# Side-chain changes in a minibinder against a Streptomyces tetratricopeptide repeat protein

The chemical problem at this site was to cover a largely nonpolar helical surface while accommodating the charged and polar groups around it. The target, a tetratricopeptide repeat protein from Streptomyces, presented methionine, alanine, valine, isoleucine and leucine side chains alongside acidic residues, basic residues and histidines. All structures and binding outcomes described here were computed, and none was measured experimentally.

Target sequence: METLRGAHDQLLARKDLRMAARVRVAIGAAHDHLGETDEAVRALREGAAALRDEEATHYEAQALVALADIQERAQGDPQEVRAHLERALEIYEAGGSPRAGELRERLTGGDDVTG

Starting binder sequence: MSLLEEFVEDAKEFAKKLKSSDDPPSVYKALLKFILDLADILENSPDPDSPDFNIIAKFVKKLAKISENAPKFKDPEGLKEYISKALKKYLDLL

A model of the two together, with the target as the first chain:
């Protein structure tokens, strides 16, 4: 009996955690708009990780693209940027999102081996 | 409808939820919902360079600070007063 109530309460708490994670992403977007880049990157990293932990993958993908965009503008680590976009692409492809095509082109469009 | 008109409508909904909230967790959830509604307004805005956009973005940042402190309150009326006082500057702009 107590175990069943505990599982129910955990499911309700998980919805609250997903909402809190989405709020962290929104905070990051506000920091970015205000030119507070380090704060934006920190909030988006934390929000994306929390969304992943809560299996809110659609919101995770959106957060990772936003984070990558900010880091590209701030000349951040290209390997980290690529990792974020690859994870977002994986999510969008699994969900059949039309955004997958844009990310796929973005990740391969700069690959000029004939230079 | 302008960005400030959308903001005001969301602020009215937030105020209504605060009035009907009887415990700190309910107040906290109302606060988080308000932040998400404002984020949606910003995401859908056609003009992110406008002064109104900047005002709303600063307001979201202020709400974020309030949400960090909100779980510390055990009394819903104290929490509501904290929120009202913290937002007074921004509400005067409306």
């Amino acid at each position: 009996m107590e175990t069943l109530r505990g599982a129910h309460d955990q499911l309700l708490a998980r919805k609250d955690l997903r909402m809190a994670a989405r709020v962290r992403v929104a905070i990051g977007a506000a920091h970015d708009h205000l030119g507070e880049t380090d704060e934006a990157v920190r909030a988006l990293r934390e929000g994306a990780a929390a969304l992943r932990d809560e299996e809110a993958t659609h919101y995770e993908a959106q957060a990772l693209v936003a984070l990558a965009d900010i880091q590209e503008r701030a000349q951040g680590d290209p390997q980290e940027v690529r990792a974020h976009l690859e994870r977002a692409l994986e999510i969008y492809e699994a969900g059949g999102s039309p955004r997958a095509g844009e990310l796929r082109e973005r990740l391969t469009g700069g690959d000029d081996v004939t230079g | 409808m302008s960005l400030l008109e959308e903001f005001v409508e969301d602020a009215k909904e937030f105020a209504k939820k605060l009035k009907s909230s009887d415990d700190p967790p309910s107040v906290y959830k109302a606060l988080l919902k308000f932040i998400l509604d404002l984020a949606d307004i910003l995401e859908n805005s056609p003009d992110p360079d406008s002064p109104d956009f900047n005002i709303i973005a600063k307001f979201v940042k202020k709400l974020a600070k309030i949400s960090e402190n909100a779980p510390k309150f055990k009394d819903p009326e104290g929490l509501k007063e904290y929120i009202s006082k913290a937002l007074k500057k921004y509400l005067d702009l409306l």

The 94-residue binder met the target with its second and third helices. The second lay against the target's Asp16, Met19, Ala20, Arg22 and Val23, and the third against Ile27, Ala30, His31, His33, Leu34 and Glu36. Every change was made in the binder, and each mutant was built from, and compared with, the best design so far.

## The binder's second helix

Introducing Leu36Ala into the binder greatly lowered its predicted affinity. Leu36 had packed against the target's Arg22 and Val23, whereas the mutant could not be placed reliably on the target. A methyl group probably could not fill the space that leucine had occupied against valine and the aliphatic part of arginine. Leu36 was retained.

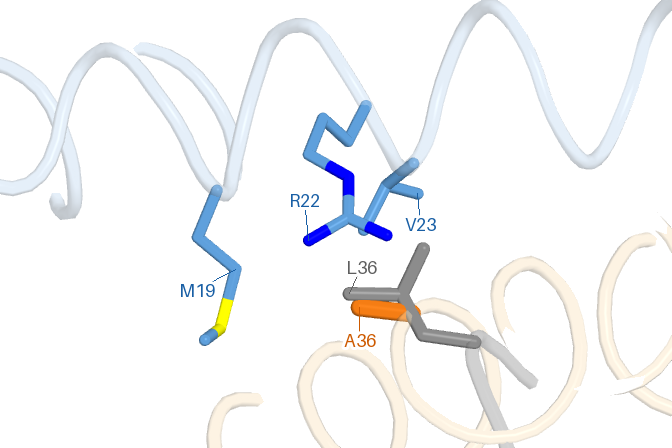
Leu36Ala near the target's Met19, Arg22 and Val23, with the old side chain gray, the new one orange and target residues blue. Only one of the repeated predictions is pictured each time, with dashes for its possible hydrogen bonds; the text follows the consensus of the predictions, so the two can differ.

With Lys29Phe, predicted binding stayed about where it was. Lys29 had packed against the target's Asp16 and formed a salt bridge with it. Phenylalanine gave up the charge pair but touched Leu12 and Met19 as well as Asp16, so added nonpolar contact may have offset the loss. The change was not kept.

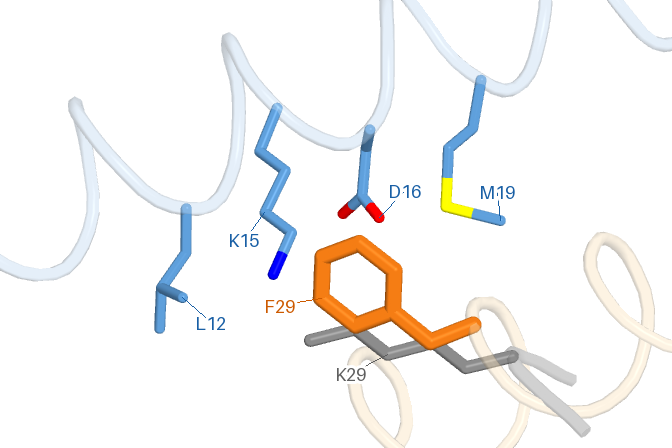
Lys29Phe beside the target's Leu12, Lys15, Asp16 and Met19.

For Lys33Glu, the prediction was stronger binding. Lys33 had only grazed the target's Met19, while glutamate packed against it, presumably through its methylene groups. The new carboxylate showed no salt bridge to the target, so the closer packing was the only visible difference. This mutant became the best design so far.

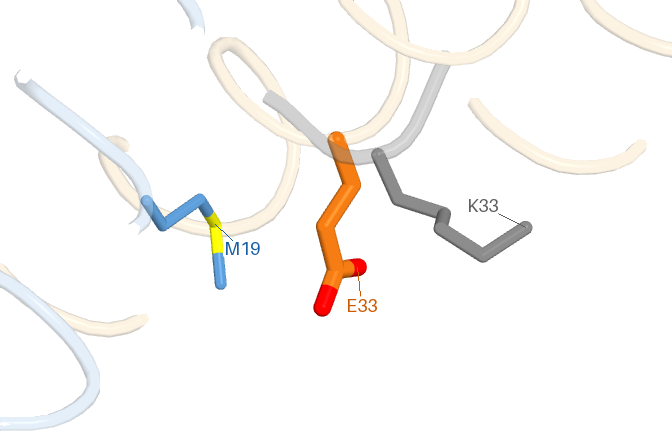
Lys33Glu next to the target's Met19.

## Contacts with the target's Ala30 and Met19

Val60Leu, in the binder's third helix, was expected to weaken binding. Both valine and leucine packed against the target's Ala30. Elsewhere, the binder's Tyr28 gained contact with Leu11 and its Ala57 with His33, while its Leu32 lost contact with Ala20. These shifts suggested that leucine altered how the binder sat on the target, and the change was rejected.

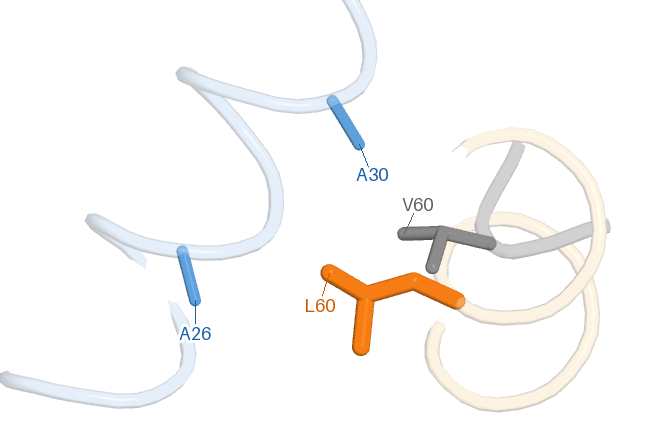
Val60Leu facing the target's Ala26 and Ala30.

The Glu33Arg substitution was roughly neutral for predicted affinity. Arginine made only marginal contact with the target's Met19, as lysine had, and restored a positive charge. Neither negative charge nor Met19 packing therefore seemed sufficient to explain the earlier gain from glutamate, which stayed in place.

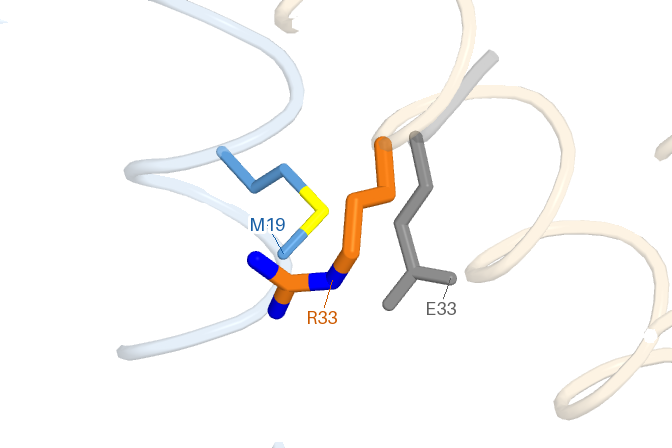
Glu33Arg alongside the target's Met19.

Introducing Glu33Ala likewise left the predicted affinity about the same. Alanine scarcely reached the target's Met19, yet losing the glutamate's packing had no evident cost. The position appeared tolerant, and the contacts did not explain why lysine had fared less well. Glu33 was again retained.

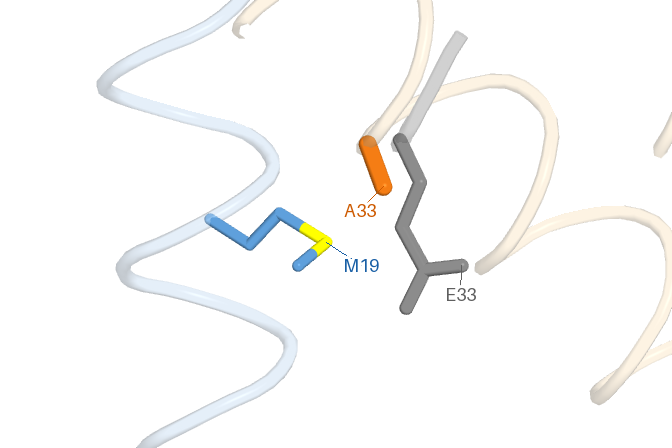
Glu33Ala near the target's Met19.

With Val60Ile, predicted binding rose sharply. Isoleucine packed against the target's Ala30, just as valine and leucine had, so the contacts alone did not account for the gain. One possible reason was shape: isoleucine kept valine's branch at the beta carbon while adding a carbon, whereas leucine, of equal size, branched farther from the backbone. Ile60 was carried forward with Glu33.

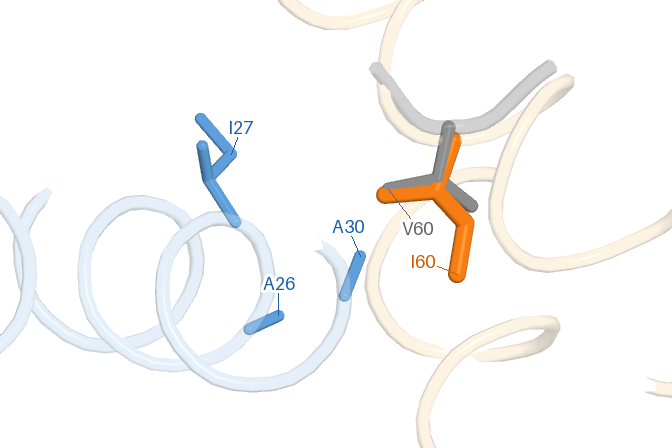
Val60Ile facing the target's Ala26, Ile27 and Ala30.

## The nonpolar patch and its charged edges

For Lys61Tyr, the prediction was much weaker binding. In the best design so far, Lys61 packed against the target's His31, Leu34 and Glu36 and formed a salt bridge with Glu36. The mutant yielded no dependable model of the complex. The rigid ring may have fitted poorly where a flexible chain had lain, although the charge was also lost. Lys61 was retained.

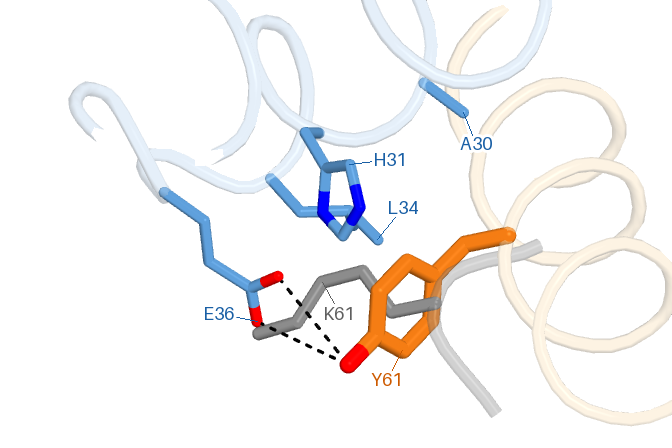
Lys61Tyr among the target's Ala30, His31, Leu34 and Glu36.

Leu36Phe/Pro48Ala/Asn54Tyr/Lys61Glu was expected to weaken binding severely. Before these changes, Leu36 had packed against the target's Arg22 and Val23, loop residue Pro48 had brushed His33, Asn54 had hydrogen-bonded to His33, and Lys61 had paired with Glu36. No reliable binding arrangement emerged for the mutant. Crowding by the aromatic rings and repulsion between Glu61 and the target's Glu36 were both plausible, but no change could be singled out. All four were discarded.

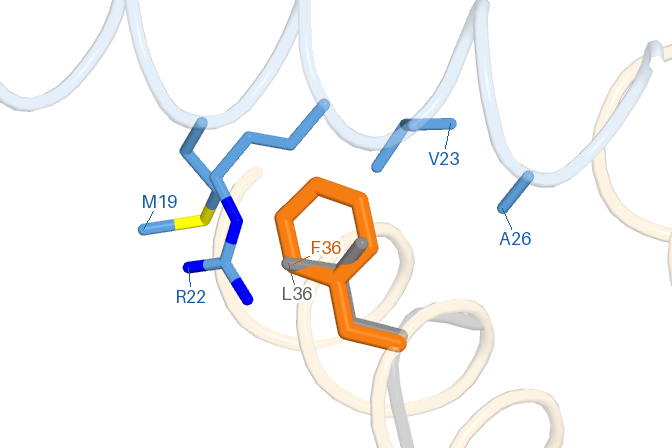
Leu36Phe, with the mutant laid onto the earlier design's pose, near the target's Met19, Arg22, Val23 and Ala26.

The Ile35Phe substitution greatly reduced predicted affinity. Ile35 had packed against the target's Val23, and with phenylalanine the binder's position became uncertain. Because both side chains were nonpolar, the size and flat shape of the ring were the likelier cause. Ile35 was kept.

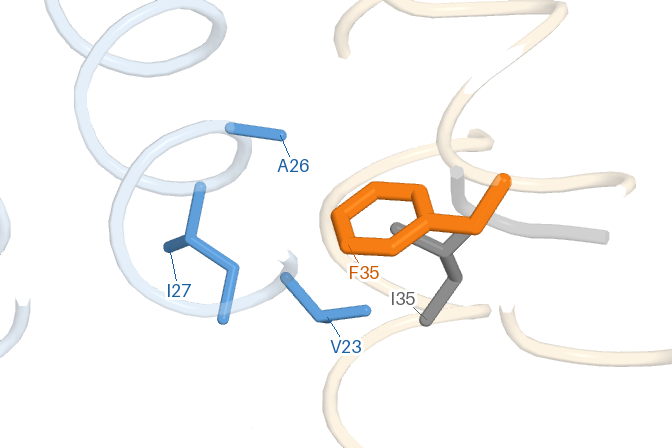
Ile35Phe beside the target's Val23, Ala26 and Ile27.

Introducing Pro25Gln/Lys29Ser/Lys61Ile/Glu68Asp raised the predicted affinity. Pro25 had made no persistent target contact, and Lys29 by this stage only skimmed Asp16 and Met19, whereas Gln25 and Ser29 both hydrogen-bonded to the target's Asp16. Ile61 packed against Ala30 and His31, giving up the lysine's contacts with Leu34 and Glu36, including the salt bridge. Asp68 formed a salt bridge with the target's Arg24, where Glu68 had lacked a stable partner.

Nearby, the binder's Tyr28 and Leu32 gained contact with Asp16 and its Leu36 with Met19, while its Ala39 lost contact with Ala26 and its Ile60 with Ala30. The new polar pairings may have helped secure both ends of the interface, although individual contributions could not be separated. The salt bridge to Glu36 was evidently dispensable in this combination. All four changes entered the best design so far.

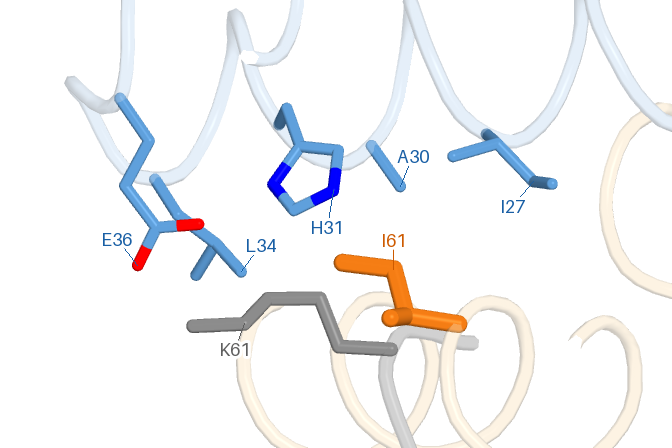
Lys61Ile among the target's Ile27, Ala30, His31, Leu34 and Glu36.

## Contacts around the target's His33, Leu34 and Ala20

With Asn54Arg, predicted binding held roughly steady. Asn54 had hydrogen-bonded to the target's His33 and packed against Leu34, and arginine preserved only the packing. The hydrogen bond thus appeared to contribute little, or to be replaceable. The change was not adopted.

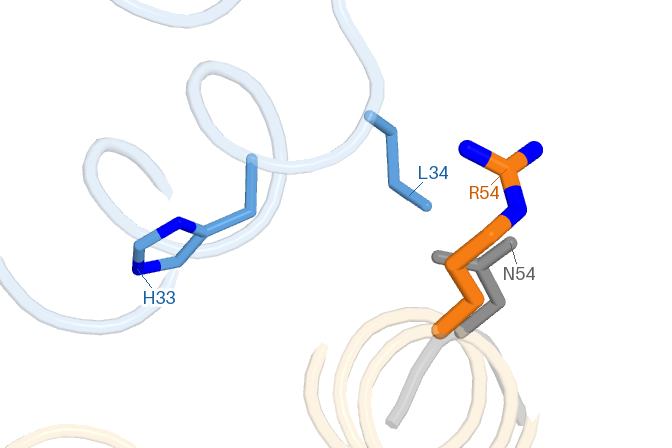
Asn54Arg next to the target's His33 and Leu34.

For Leu32Tyr/Glu33Met/Lys58Ser/Ala64Val, the prediction was weaker binding. Tyr32 kept the leucine's contacts with the target's Met19 and Ala20 but exchanged Asp16 for Val23. Met33 packed against Met19 as glutamate had, Ser58 lost most of the lysine's contact with Leu34, and Val64 added Val23 to the alanine's contact with Ile27. The binder's Ile60 regained Ala30 and its Ile61 reached Ile27, but its Tyr28 left Asp16.

The extra nonpolar contact therefore brought no net benefit. Looser packing at Asp16 or Leu34 may have outweighed it, but the combined changes left the cause unresolved, and none was kept.

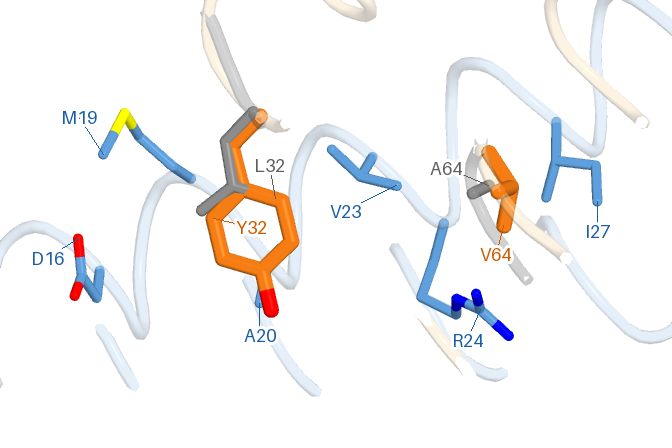
Leu32Tyr and Ala64Val near the target's Asp16, Met19, Ala20, Val23, Arg24 and Ile27.

Phe53Ala was expected to leave binding essentially as it was. The ring had packed against the target's His33, which alanine hardly reached. The binder's Leu42 and Ala57 gained contact with that histidine, and its Ile60 with Ala30, possibly compensating for the missing ring. Phe53 remained.

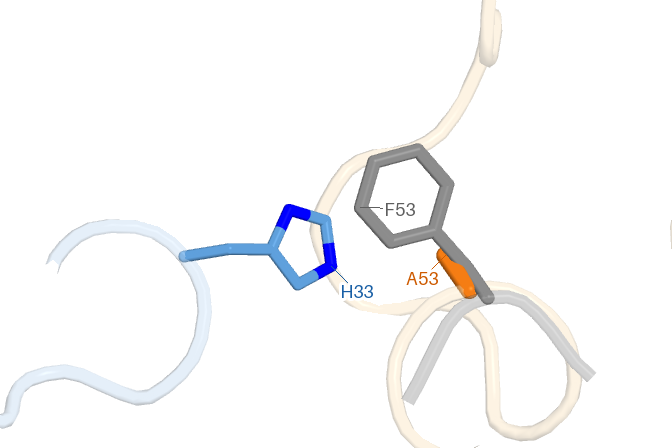
Phe53Ala beside the target's His33.

The combined Ser29Lys/Leu32Arg/Glu33Ile/Ala57Phe substitutions greatly reduced predicted affinity. Lys29 lost the serine's hydrogen bond and made only glancing contact with the target's Asp16. Arg32 lay against Met19, Ala20 and Val23, without the leucine's contact with Asp16. Ile33 preserved packing on Met19, and Phe57 added His33 to the alanine's contacts with Ala30 and Leu34. The binder's Gln25 and Tyr28 also disengaged from Asp16, as did its Phe53 from His33.

Loss of the hydrogen bonds to Asp16 and placement of a charge against nonpolar residues were both plausible penalties, though neither was tested alone. The mutant was rejected.

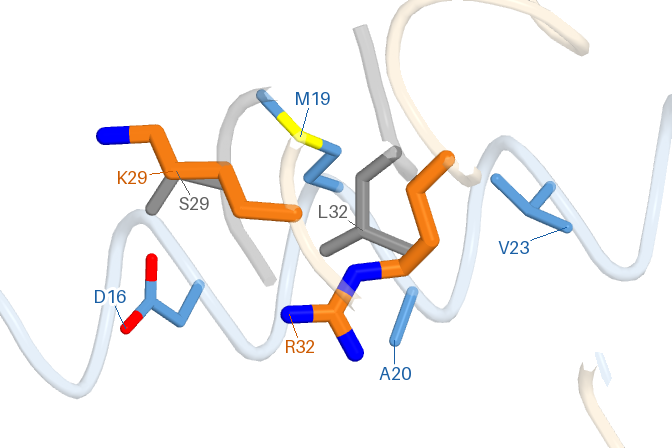
Leu32Arg and Ser29Lys near the target's Asp16, Met19, Ala20 and Val23.

## The binder's first helix and amino terminus

Introducing Glu13Asp into the first helix left predicted affinity about the same. Neither residue made lasting contact with the target, and the change preserved the negative charge while shortening the side chain. Glu13 was retained.

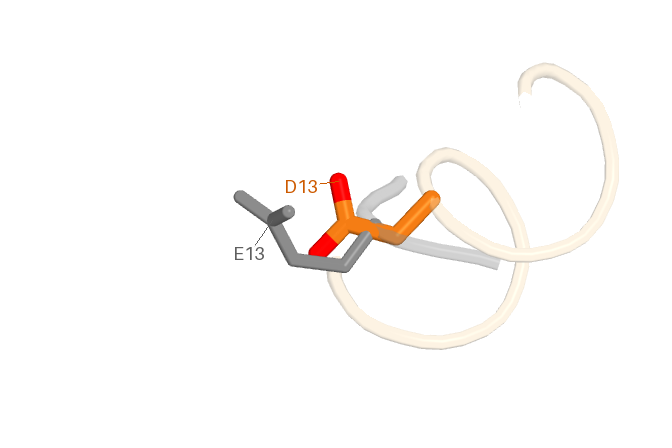
Glu13Asp, with no target residue close enough to be drawn.

With Ser2Thr, predicted binding also stayed level. Neither serine nor threonine in this terminal loop engaged the target consistently, so the added methyl group presumably had nothing to contribute to the interface. Ser2 was kept.

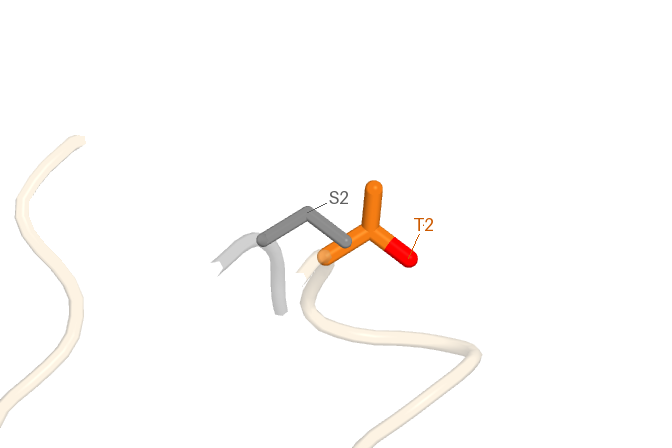
Ser2Thr, with no target residue near enough to appear.

## Requirements of the site

The best design overall carried Pro25Gln/Lys29Ser/Lys33Glu/Val60Ile/Lys61Ile/Glu68Asp. It was predicted to bind far more strongly than the starting design, and its interface was modelled with confidence.

Final binder sequence: MSLLEEFVEDAKEFAKKLKSSDDPQSVYSALLEFILDLADILENSPDPDSPDFNIIAKFIIKLAKISDNAPKFKDPEGLKEYISKALKKYLDLL

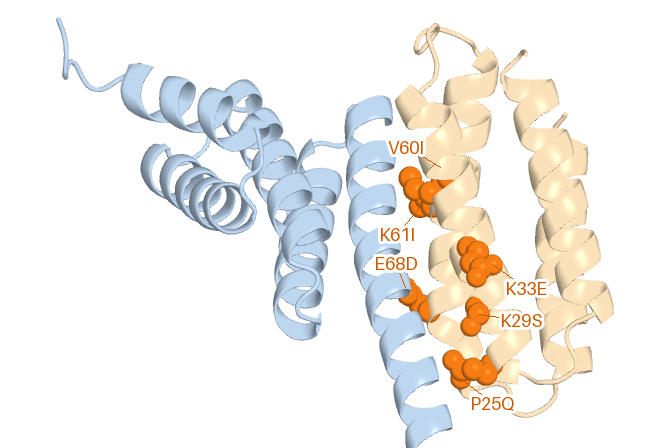
The whole final complex, with the target pale blue, the binder pale orange and side chains that differ from the start as orange spheres.

The predictions favored closely fitting aliphatic side chains over the target's nonpolar center. The clearest support was for the binder's Ile35 against Val23, Leu36 against Met19, Arg22 and Val23, and Ile60, which finally lay against Ala26. The binder's Leu32, Ala57, Ile61 and Ala64 completed this surface, covering the target's Ala20, Ile27, Ala30, His31 and Leu34, although none was tested in isolation.

At the edges, the predictions favored a combination that included neutral hydrogen-bond donors at binder positions 25 and 29 for the target's Asp16, and aspartate at position 68 for Arg24. Binder position 33 accepted glutamate, arginine or alanine about equally, with lysine less favored, while positions 53 and 54 each tolerated a very different side chain.

The single changes that the predictions disfavored were alanine at binder position 36, leucine at 60, and aromatic rings at 35 or 61. Tyrosine or arginine at 32 was also suspect, but only from combined mutants. Overall, the models favored side chains that matched the shape of the nonpolar patch without excess bulk, flanked by polar partners for the target's Asp16 and Arg24.